# A minibinder against a bacterial CarD-like protein

The binder covers a surface of a bacterial CarD-like protein made up of an exposed strand edge, the hydrophobic side chains on either side of it, and a neighbouring helical face rich in charged residues. The first strand of the 68-residue binder pairs with that edge, and its first helix lies alongside.

Target sequence: MFRIDDYIVYGLTGVCKVKGIKEECFLNYPAQSFYILSPISSPEMTIKVSVAHGNETIRMVHSKDEVNQLIQGIPDLELLWIKDDRERNQKFRCMVKQGNCSDLITIVKTIYSYRTLEDFKGTRLNKSDDEVFEIAEKLLNEELGFILDLNPEEIPNYIEQYIA

Starting binder sequence: GKRIVEIVVLEDDLSDDVAILADKFMEAFGKNPDALEEGATYAFPLSSDNKEGIEALRESLKVLEENQ

Folding the sequences together gives this model.
């Protein structure tokens, strides 16, 4: 159960503030309780998620201690490269849907390494890899920036030194 | 007047395509909220049964992208 003024992560939207819980009816659905969420990236918007769905899919933002531990662990983080393009895309998409920072960091580190490090020259990344990297990086930078009180744009430079 | 924009998730498992569409819309709207009609209400109830709501979201994203 989430409370008003909690900061949470919801799916591909990212960090949201819980603004309230209200009972409403939509279309032919019976009346339900909804979390009223406001994305920090678009405070003008409202996302309404049924409490039943929200309780299963929403998580609290990470603590500062958890974030610091995740970042310090990046140098030892094993890459996840699946040779088959379809299997790799399916795995990365699943990890992005779960949305925990550990999985997002794994995607970002893996694709960054295959793009830039000499040991991985000759491996071709496809458009799907680029798309999932962009989504994972956006979600990761938003949450880490929020927790560390940094602009999301500062996060890549901050963590890049731990990747190489 | 301001715009009233609501995304309503009515089912647990939106398809990946719908989730990506909603994310693109939220990003585009955040960059240029003035591209949508002032004083209008934009409510997008999302479920597999509400293809009209998904299409309305897609059309609104087009408007946002065309004015960026």
């Amino acid at each position: 159960m989430f409370r008003i003024d909690d900061y949470i992560v919801y799916g591909l939207t990212g960090v949201c503030k819980v603004k309230g819980i209200k009972e409403e009816c939509f279309l032919n659905y019976p009346a339900q309780s909804f979390y009223i969420l406001s994305p920090i990236s678009s405070p003008e918007m409202t996302i309404k998620v049924s409490v039943a769905h929200g309780n299963e899919t929403i998580r609290m933002v990470h603590s500062k201690d958890e974030v610091n531990q995740l970042i310090q662990g990046i140098p030892d983080l094993e890459l996840l490269w699946i040779k088959d393009d379809r299997e790799r895309n399916q795995k990365f998409r699943c990890m992005v849907k779960q949305g925990n920072c550990s999985d997002l960091i794994t995607i970002v580190k893996t694709i960054y390494s295959y793009r830039t490090l000499e040991d991985f020259k000759g491996t071709r990344l496809n458009k799907s890899d680029d798309e999932v990297f962009e989504i994972a990086e956006k979600l990761l930078n938003e949450e880490l920036g929020f927790i560390l009180d940094l602009n999301p744009e500062e996060i890549p430079n901050y963590i890049e030194q731990y990747i190489a | 007047g301001k715009r009233i924009v609501e995304i309503v998730v009515l089912e647990d498992d939106l398809s990946d395509d719908v989730a990506i569409l909603a994310d693109k819309f939220m990003e585009a709207f955040g960059k240029n909220p003035d591209a949508l009609e002032e004083g209008a209400t934009y409510a997008f109830p999302l479920s597999s049964d509400n293809k009209e709501g998904i299409e309305a979201l897609r059309e609104s994203l087009k408007v946002l992208e065309e004015n960026q």

All structures and effects on binding here are computed, so they are plausible estimates and not measurements. Each design is made from, and compared with, the best one so far, called the reference.

## The paired strand and nearby loops

Design 1 puts tryptophan in place of the binder's Leu10, just past the first strand. Predicted affinity is lower. Leucine nestles among the target's Phe26, Tyr29 and Phe34, whereas with tryptophan the model cannot place the binder reliably. This aromatic cluster may lack room for so large a ring.

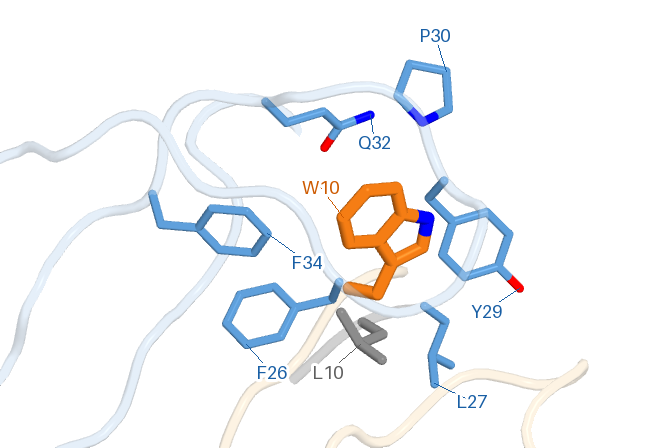
Tryptophan (orange) in place of Leu10 (gray), with target residues in blue, including Phe26, Tyr29 and Phe34. Dashes in these pictures mark polar contacts in a single prediction; the text follows the consensus of the predictions, so the two can differ.

Design 2, with isoleucine in place of Val5 on the binder's first strand, is less likely to bind, by the model. Valine rests against the target's Met45 and pairs its backbone with Thr46. The mutant has no dependable pose, so contacts cannot show why an extra carbon matters.

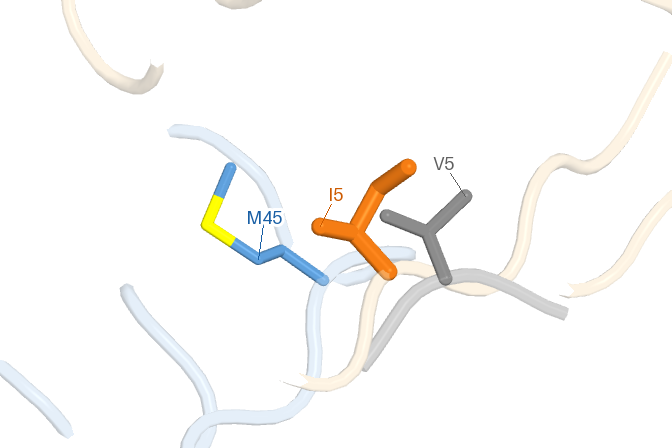
Isoleucine in place of Val5, beside the target's Met45.

Design 3 combines phenylalanine in place of Val9, on the strand, with lysine in place of Pro33, in a loop. Predicted affinity is much higher, and this becomes the reference. The ring keeps valine's contacts with the target's Tyr10 and Val49 and also reaches Thr13 and Ile47, while backbone pairing extends from the target's Lys48 to Ser50. The lysine forms a salt bridge with the target's Glu44, which proline only grazed. Elsewhere, the binder's Leu14 engages the target's Lys97, and the binder's Asp16 and Asp17 engage its Arg93. Fuller hydrophobic packing and the new charge pair could both help, but their contributions cannot be separated.

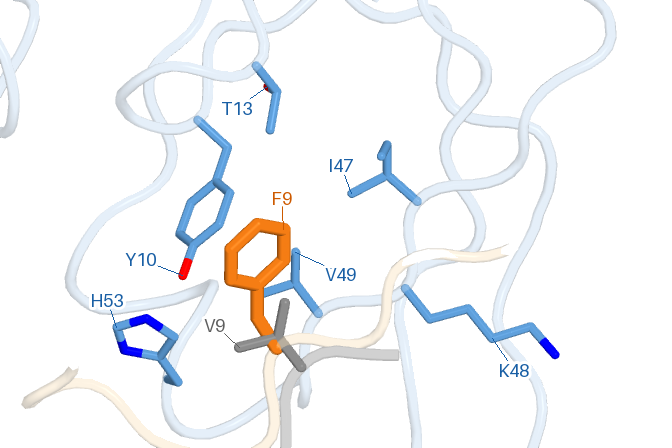
Phenylalanine in place of Val9, among the target's Tyr10, Thr13, Ile47 and Val49.

Design 4 has serine in place of Glu11, in the loop after the strand, and its predicted affinity is lower. Glutamate only brushes the target's Tyr29 and His53, and serine only His53. Such faint contacts do not explain the loss.

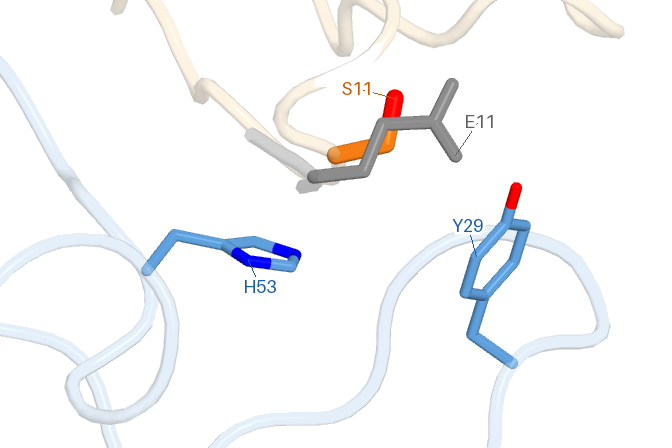
Serine in place of Glu11, near the target's Tyr29 and His53.

## Along the first helix

In design 5, isoleucine stands in place of the binder's Phe25. The model finds it much less likely to bind. Phenylalanine lies against the target's Met45, and without it no trustworthy pose emerges. Aromatic rings pack well with methionine, and a shorter, branched side chain may lose that fit or unsettle the helix.

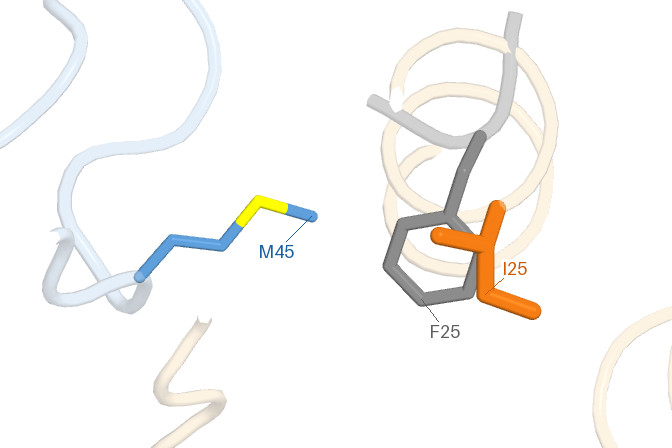
Isoleucine in place of Phe25, next to the target's Met45.

Design 6 puts glutamine in place of Asp17, early in the helix. Predicted affinity is much lower. Aspartate forms a salt bridge with the target's Arg93, while neutral glutamine finds no lasting partner. The binder's Ala19 also parts from the target's Lys97, and the binder's Ile20 from the target's Leu12 and Arg93, suggesting that the charge pair holds this end of the helix down.

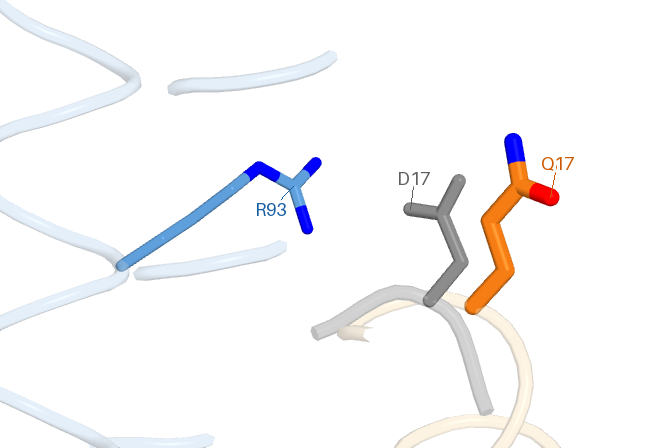
Glutamine in place of Asp17, with the target's Arg93.

With arginine in place of the binder's Met26, design 7 has about the same predicted affinity, and the reference stands. Methionine touches the target's Thr13, Pro39, Met45 and Ile47. Arginine gives up Thr13 and Ile47, hydrogen bonds to the target's Ser41 and Ser42, and approaches the like charge of Lys138. The binder's Ile7 and Phe9 also lose some contact. New polar bonds seem to offset lost packing.

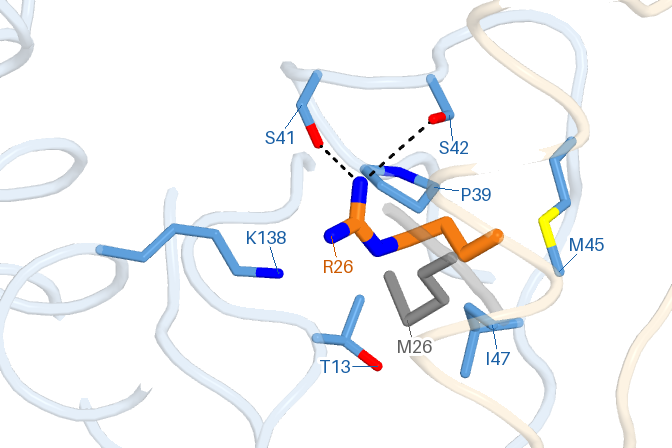
Arginine in place of Met26, with target residues including Pro39, Ser41, Ser42 and Met45.

Design 8 carries arginine in place of the binder's Lys24. By the model it is about as likely to bind, and it is not kept. Lysine forms a salt bridge with the target's Glu131, but arginine makes no persistent contact, so that bridge probably contributes little.

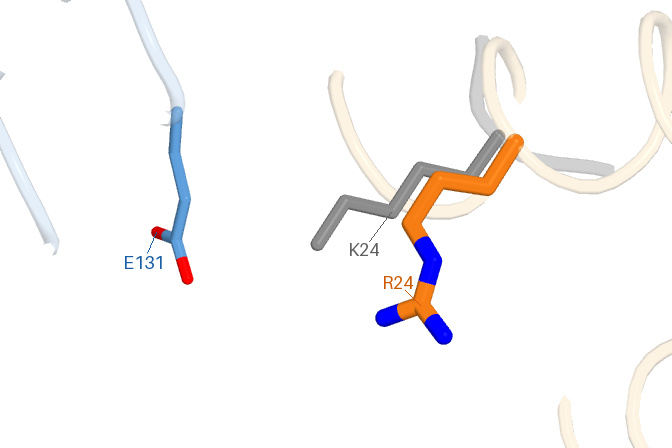
Arginine in place of Lys24, near the target's Glu131.

Lysine in place of the binder's Ile20 gives design 9 a much lower predicted affinity. Isoleucine sits against the target's Leu12, Arg93 and Ile135, whereas lysine hardly meets even Arg93. Backbone hydrogen bonds to the target's Ser50 and Lys97 disappear too. A positive charge is presumably unwelcome on a hydrophobic patch bordered by arginine.

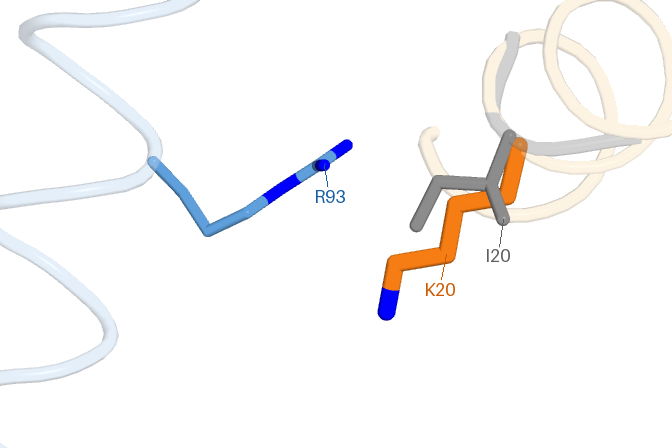
Lysine in place of Ile20 near the target's Arg93, with the old binder laid onto the new pose.

Design 10 puts tyrosine in place of the binder's Phe29, late in the helix. Predicted affinity is higher, making this the reference. Phenylalanine touched only the target's Met45. Tyrosine keeps that contact, adds Ser42 and Glu44, and hydrogen bonds to Glu44, although the binder's Lys33 stops packing against that residue. The hydroxyl likely suits the polar rim of this patch while the ring still covers the methionine.

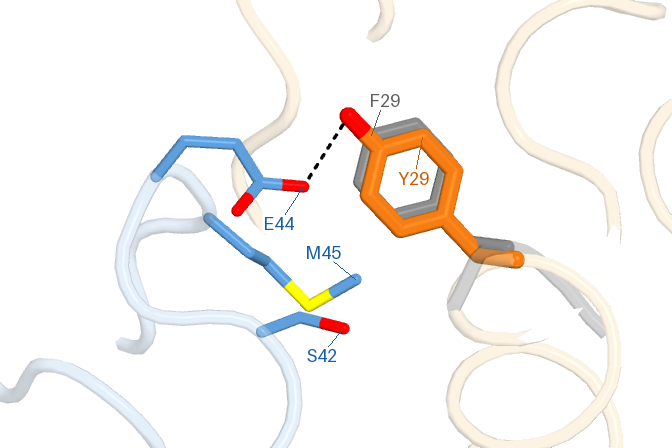
Tyrosine in place of Phe29, with the target's Ser42, Glu44 and Met45.

## Around the target's lysines

Design 11 pairs methionine in place of Glu6, on the strand, with arginine in place of Glu27, on the helix. It is much less likely to bind, by the model. The glutamates formed salt bridges with the target's Lys48 and Lys138, respectively. Now methionine merely touches the target's Thr46, and arginine lies against the positively charged Lys138. The hydrogen bond from the binder's Tyr29 to the target's Glu44 also goes. Poorer charge matching is a likely cause, though neither mutation can be blamed alone.

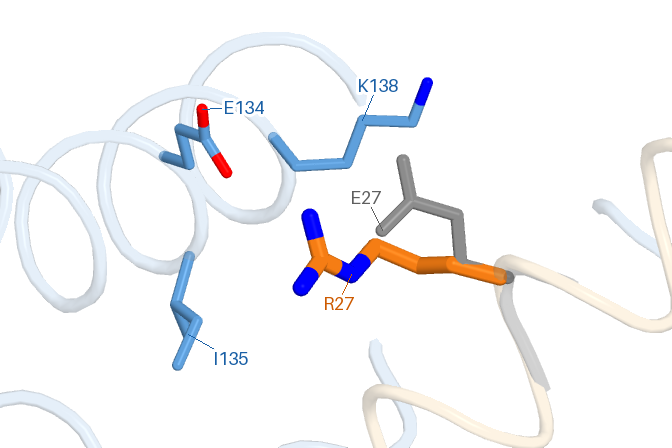
Arginine in place of Glu27, facing the target's Glu134, Ile135 and Lys138.

For design 12, with glutamine in place of Ala19 on the helix, predicted affinity is lower. Alanine scarcely reaches the target's Leu12 and Lys97. Glutamine does lie against Lys97, but the binder's Leu14 loses its backbone hydrogen bond to that lysine, and packing on the target's Arg93 and Lys138 thins. The longer side chain may nudge the helix out of position.

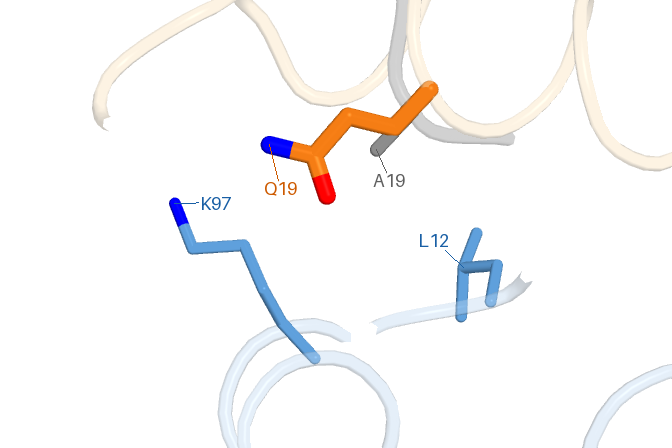
Glutamine in place of Ala19, near the target's Leu12 and Lys97.

Design 13 has tryptophan in place of Asp23, midway along the helix. The model finds it more likely to bind, and it becomes the reference. Aspartate touched the target's Leu12 and formed a salt bridge with Lys138. Tryptophan spreads across the target's Leu12, Glu134, Ile135 and Lys138. Covering this partly nonpolar surface apparently outweighs both the lost bridge and some lost packing by the binder's Ile20, Lys24 and Glu27.

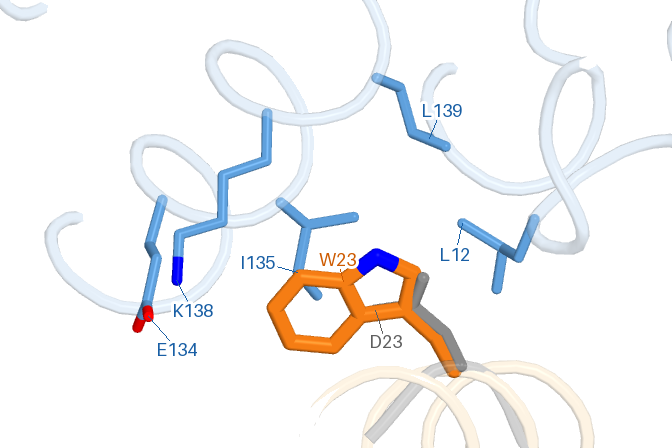
Tryptophan in place of Asp23, with the target's Leu12, Glu134, Ile135 and Lys138.

## The strand edge and its surroundings

Design 14 puts tryptophan in place of Val5 and threonine in place of Ile7, both on the strand. Predicted affinity is much lower. Both positions keep their backbone pairing, and tryptophan still touches the target's Met45, but threonine loses isoleucine's contact with the target's Ile47. Lost hydrophobic packing may be responsible, although the bulky tryptophan could also contribute.

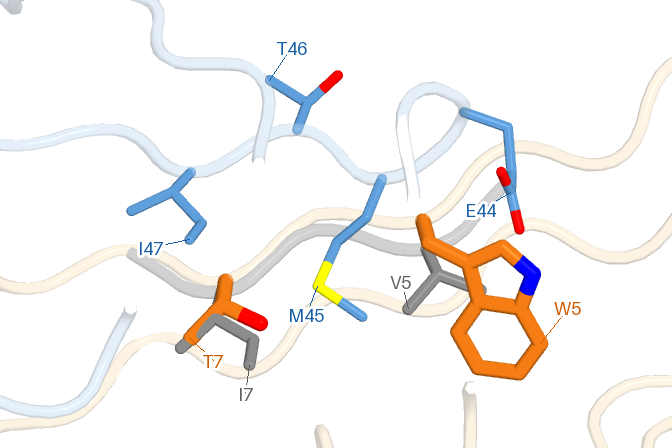
Tryptophan in place of Val5 and threonine in place of Ile7, along the target's Glu44 to Ile47.

Design 15, with glutamate in place of Val5 and methionine in place of Ile20, is much less likely to bind, by the model. Glutamate keeps the backbone bond to the target's Thr46 but leaves Met45. The new methionine retains isoleucine's contacts with the target's Arg93 and Ile135 and adds Glu131. Hydrogen bonds to the target's Ser50 and Glu44 are lost elsewhere. A charge beside Met45 is a plausible problem, but neither mutation is tested alone.

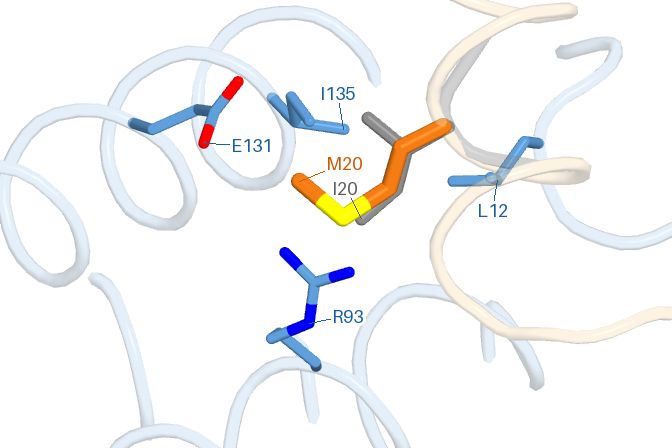
Methionine in place of Ile20, among the target's Leu12, Arg93, Glu131 and Ile135.

In design 16, aspartate in place of the binder's Glu6 leaves predicted affinity essentially unchanged, and glutamate stays. The shorter acid no longer touches the target's Thr46 but preserves the salt bridge with Lys48. Charge seems to matter more than length here.

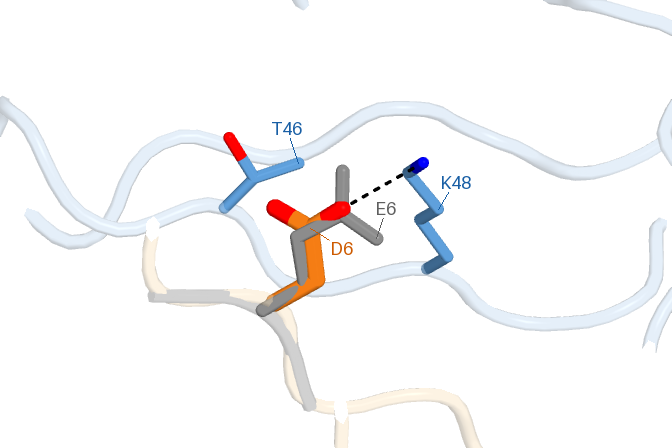
Aspartate in place of Glu6, beside the target's Thr46 and Lys48.

Design 17 has tyrosine in place of the binder's Phe9. It is about as likely to bind, by the model, so the reference holds. Either ring contacts the target's Tyr10, Thr13, Ile47 and Val49. The backbone bond to the target's Ser50 is lost, while the binder's Asp16 gains a salt bridge with the target's Arg93. The hydroxyl appears to be tolerated without adding anything overall.

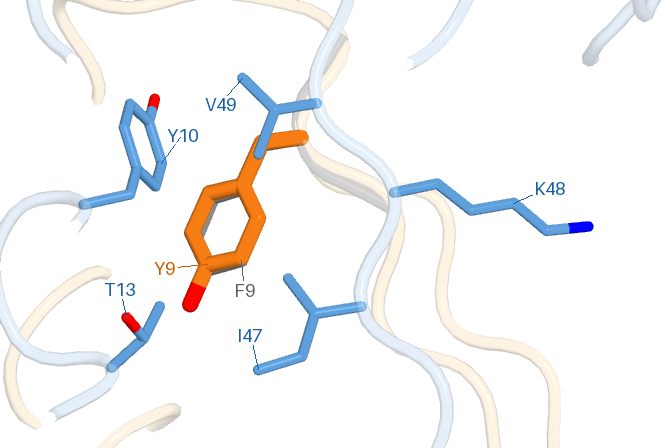
Tyrosine in place of Phe9, among the target's Tyr10, Thr13, Ile47 and Val49.

Design 18 puts aspartate in place of the binder's Glu11. Predicted affinity is about level, and the mutation is not kept. In this reference, glutamate both rests on and hydrogen bonds to the target's Tyr29, and aspartate keeps the hydrogen bond. Together with the serine result, this suggests a preference for an acid of either length.

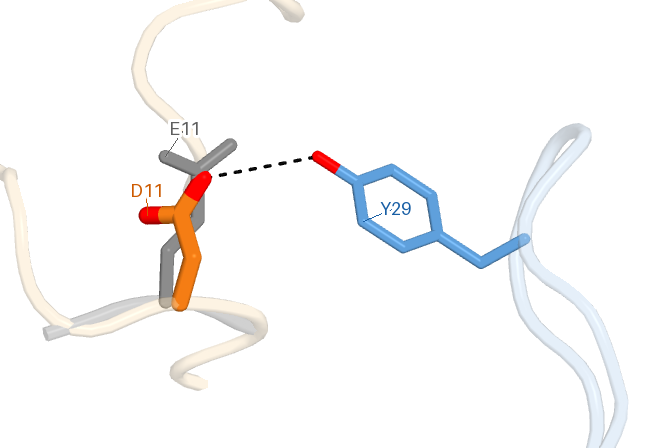
Aspartate in place of Glu11, next to the target's Tyr29.

## The interface as a whole

The best design overall is design 13, with a confidently modelled interface and much higher predicted affinity than the start. It carries phenylalanine in place of Val9, tryptophan in place of Asp23, tyrosine in place of Phe29 and lysine in place of Pro33.

Final binder sequence: GKRIVEIVFLEDDLSDDVAILAWKFMEAYGKNKDALEEGATYAFPLSSDNKEGIEALRESLKVLEENQ

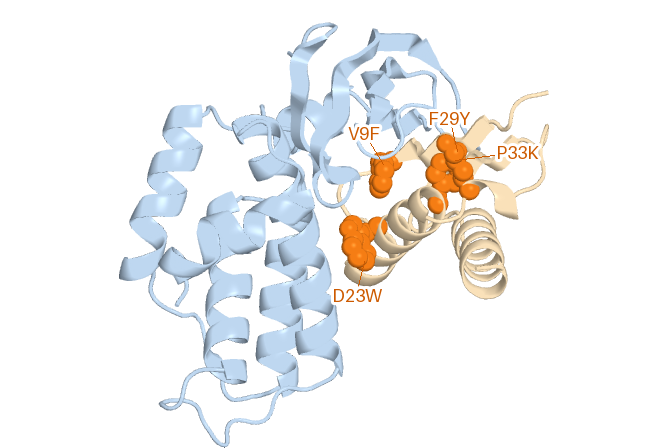
The whole final complex, with the target pale blue, the binder pale orange and side chains that differ from the start as orange spheres.

The predictions favor a binder strand that pairs with the target's Thr46, Lys48 and Ser50 and covers the hydrophobic surface beside them. On the binder, that means valine at 5, isoleucine at 7, leucine at 10, an acid at 6 and 11, and an aromatic ring at 9, whose gain is seen only together with lysine at 33.

Along the binder's helix, they favor aspartate at 17 facing the target's Arg93, a small residue at 19, and isoleucine at 20 and tryptophan at 23 over the target's Ile135. Phenylalanine at 25 and tyrosine at 29 suit the target's Met45, while positions 24 and 26 tolerate arginine. The predictions disfavor extra bulk at 5, 10 or 19, a positive charge at 20, and loss of the ring at 25 or the acid at 11 or 17. On the less direct evidence of paired mutations, they also argue against polar side chains at 5 and 7 and against removing the acids that face the target's Lys48 and Lys138.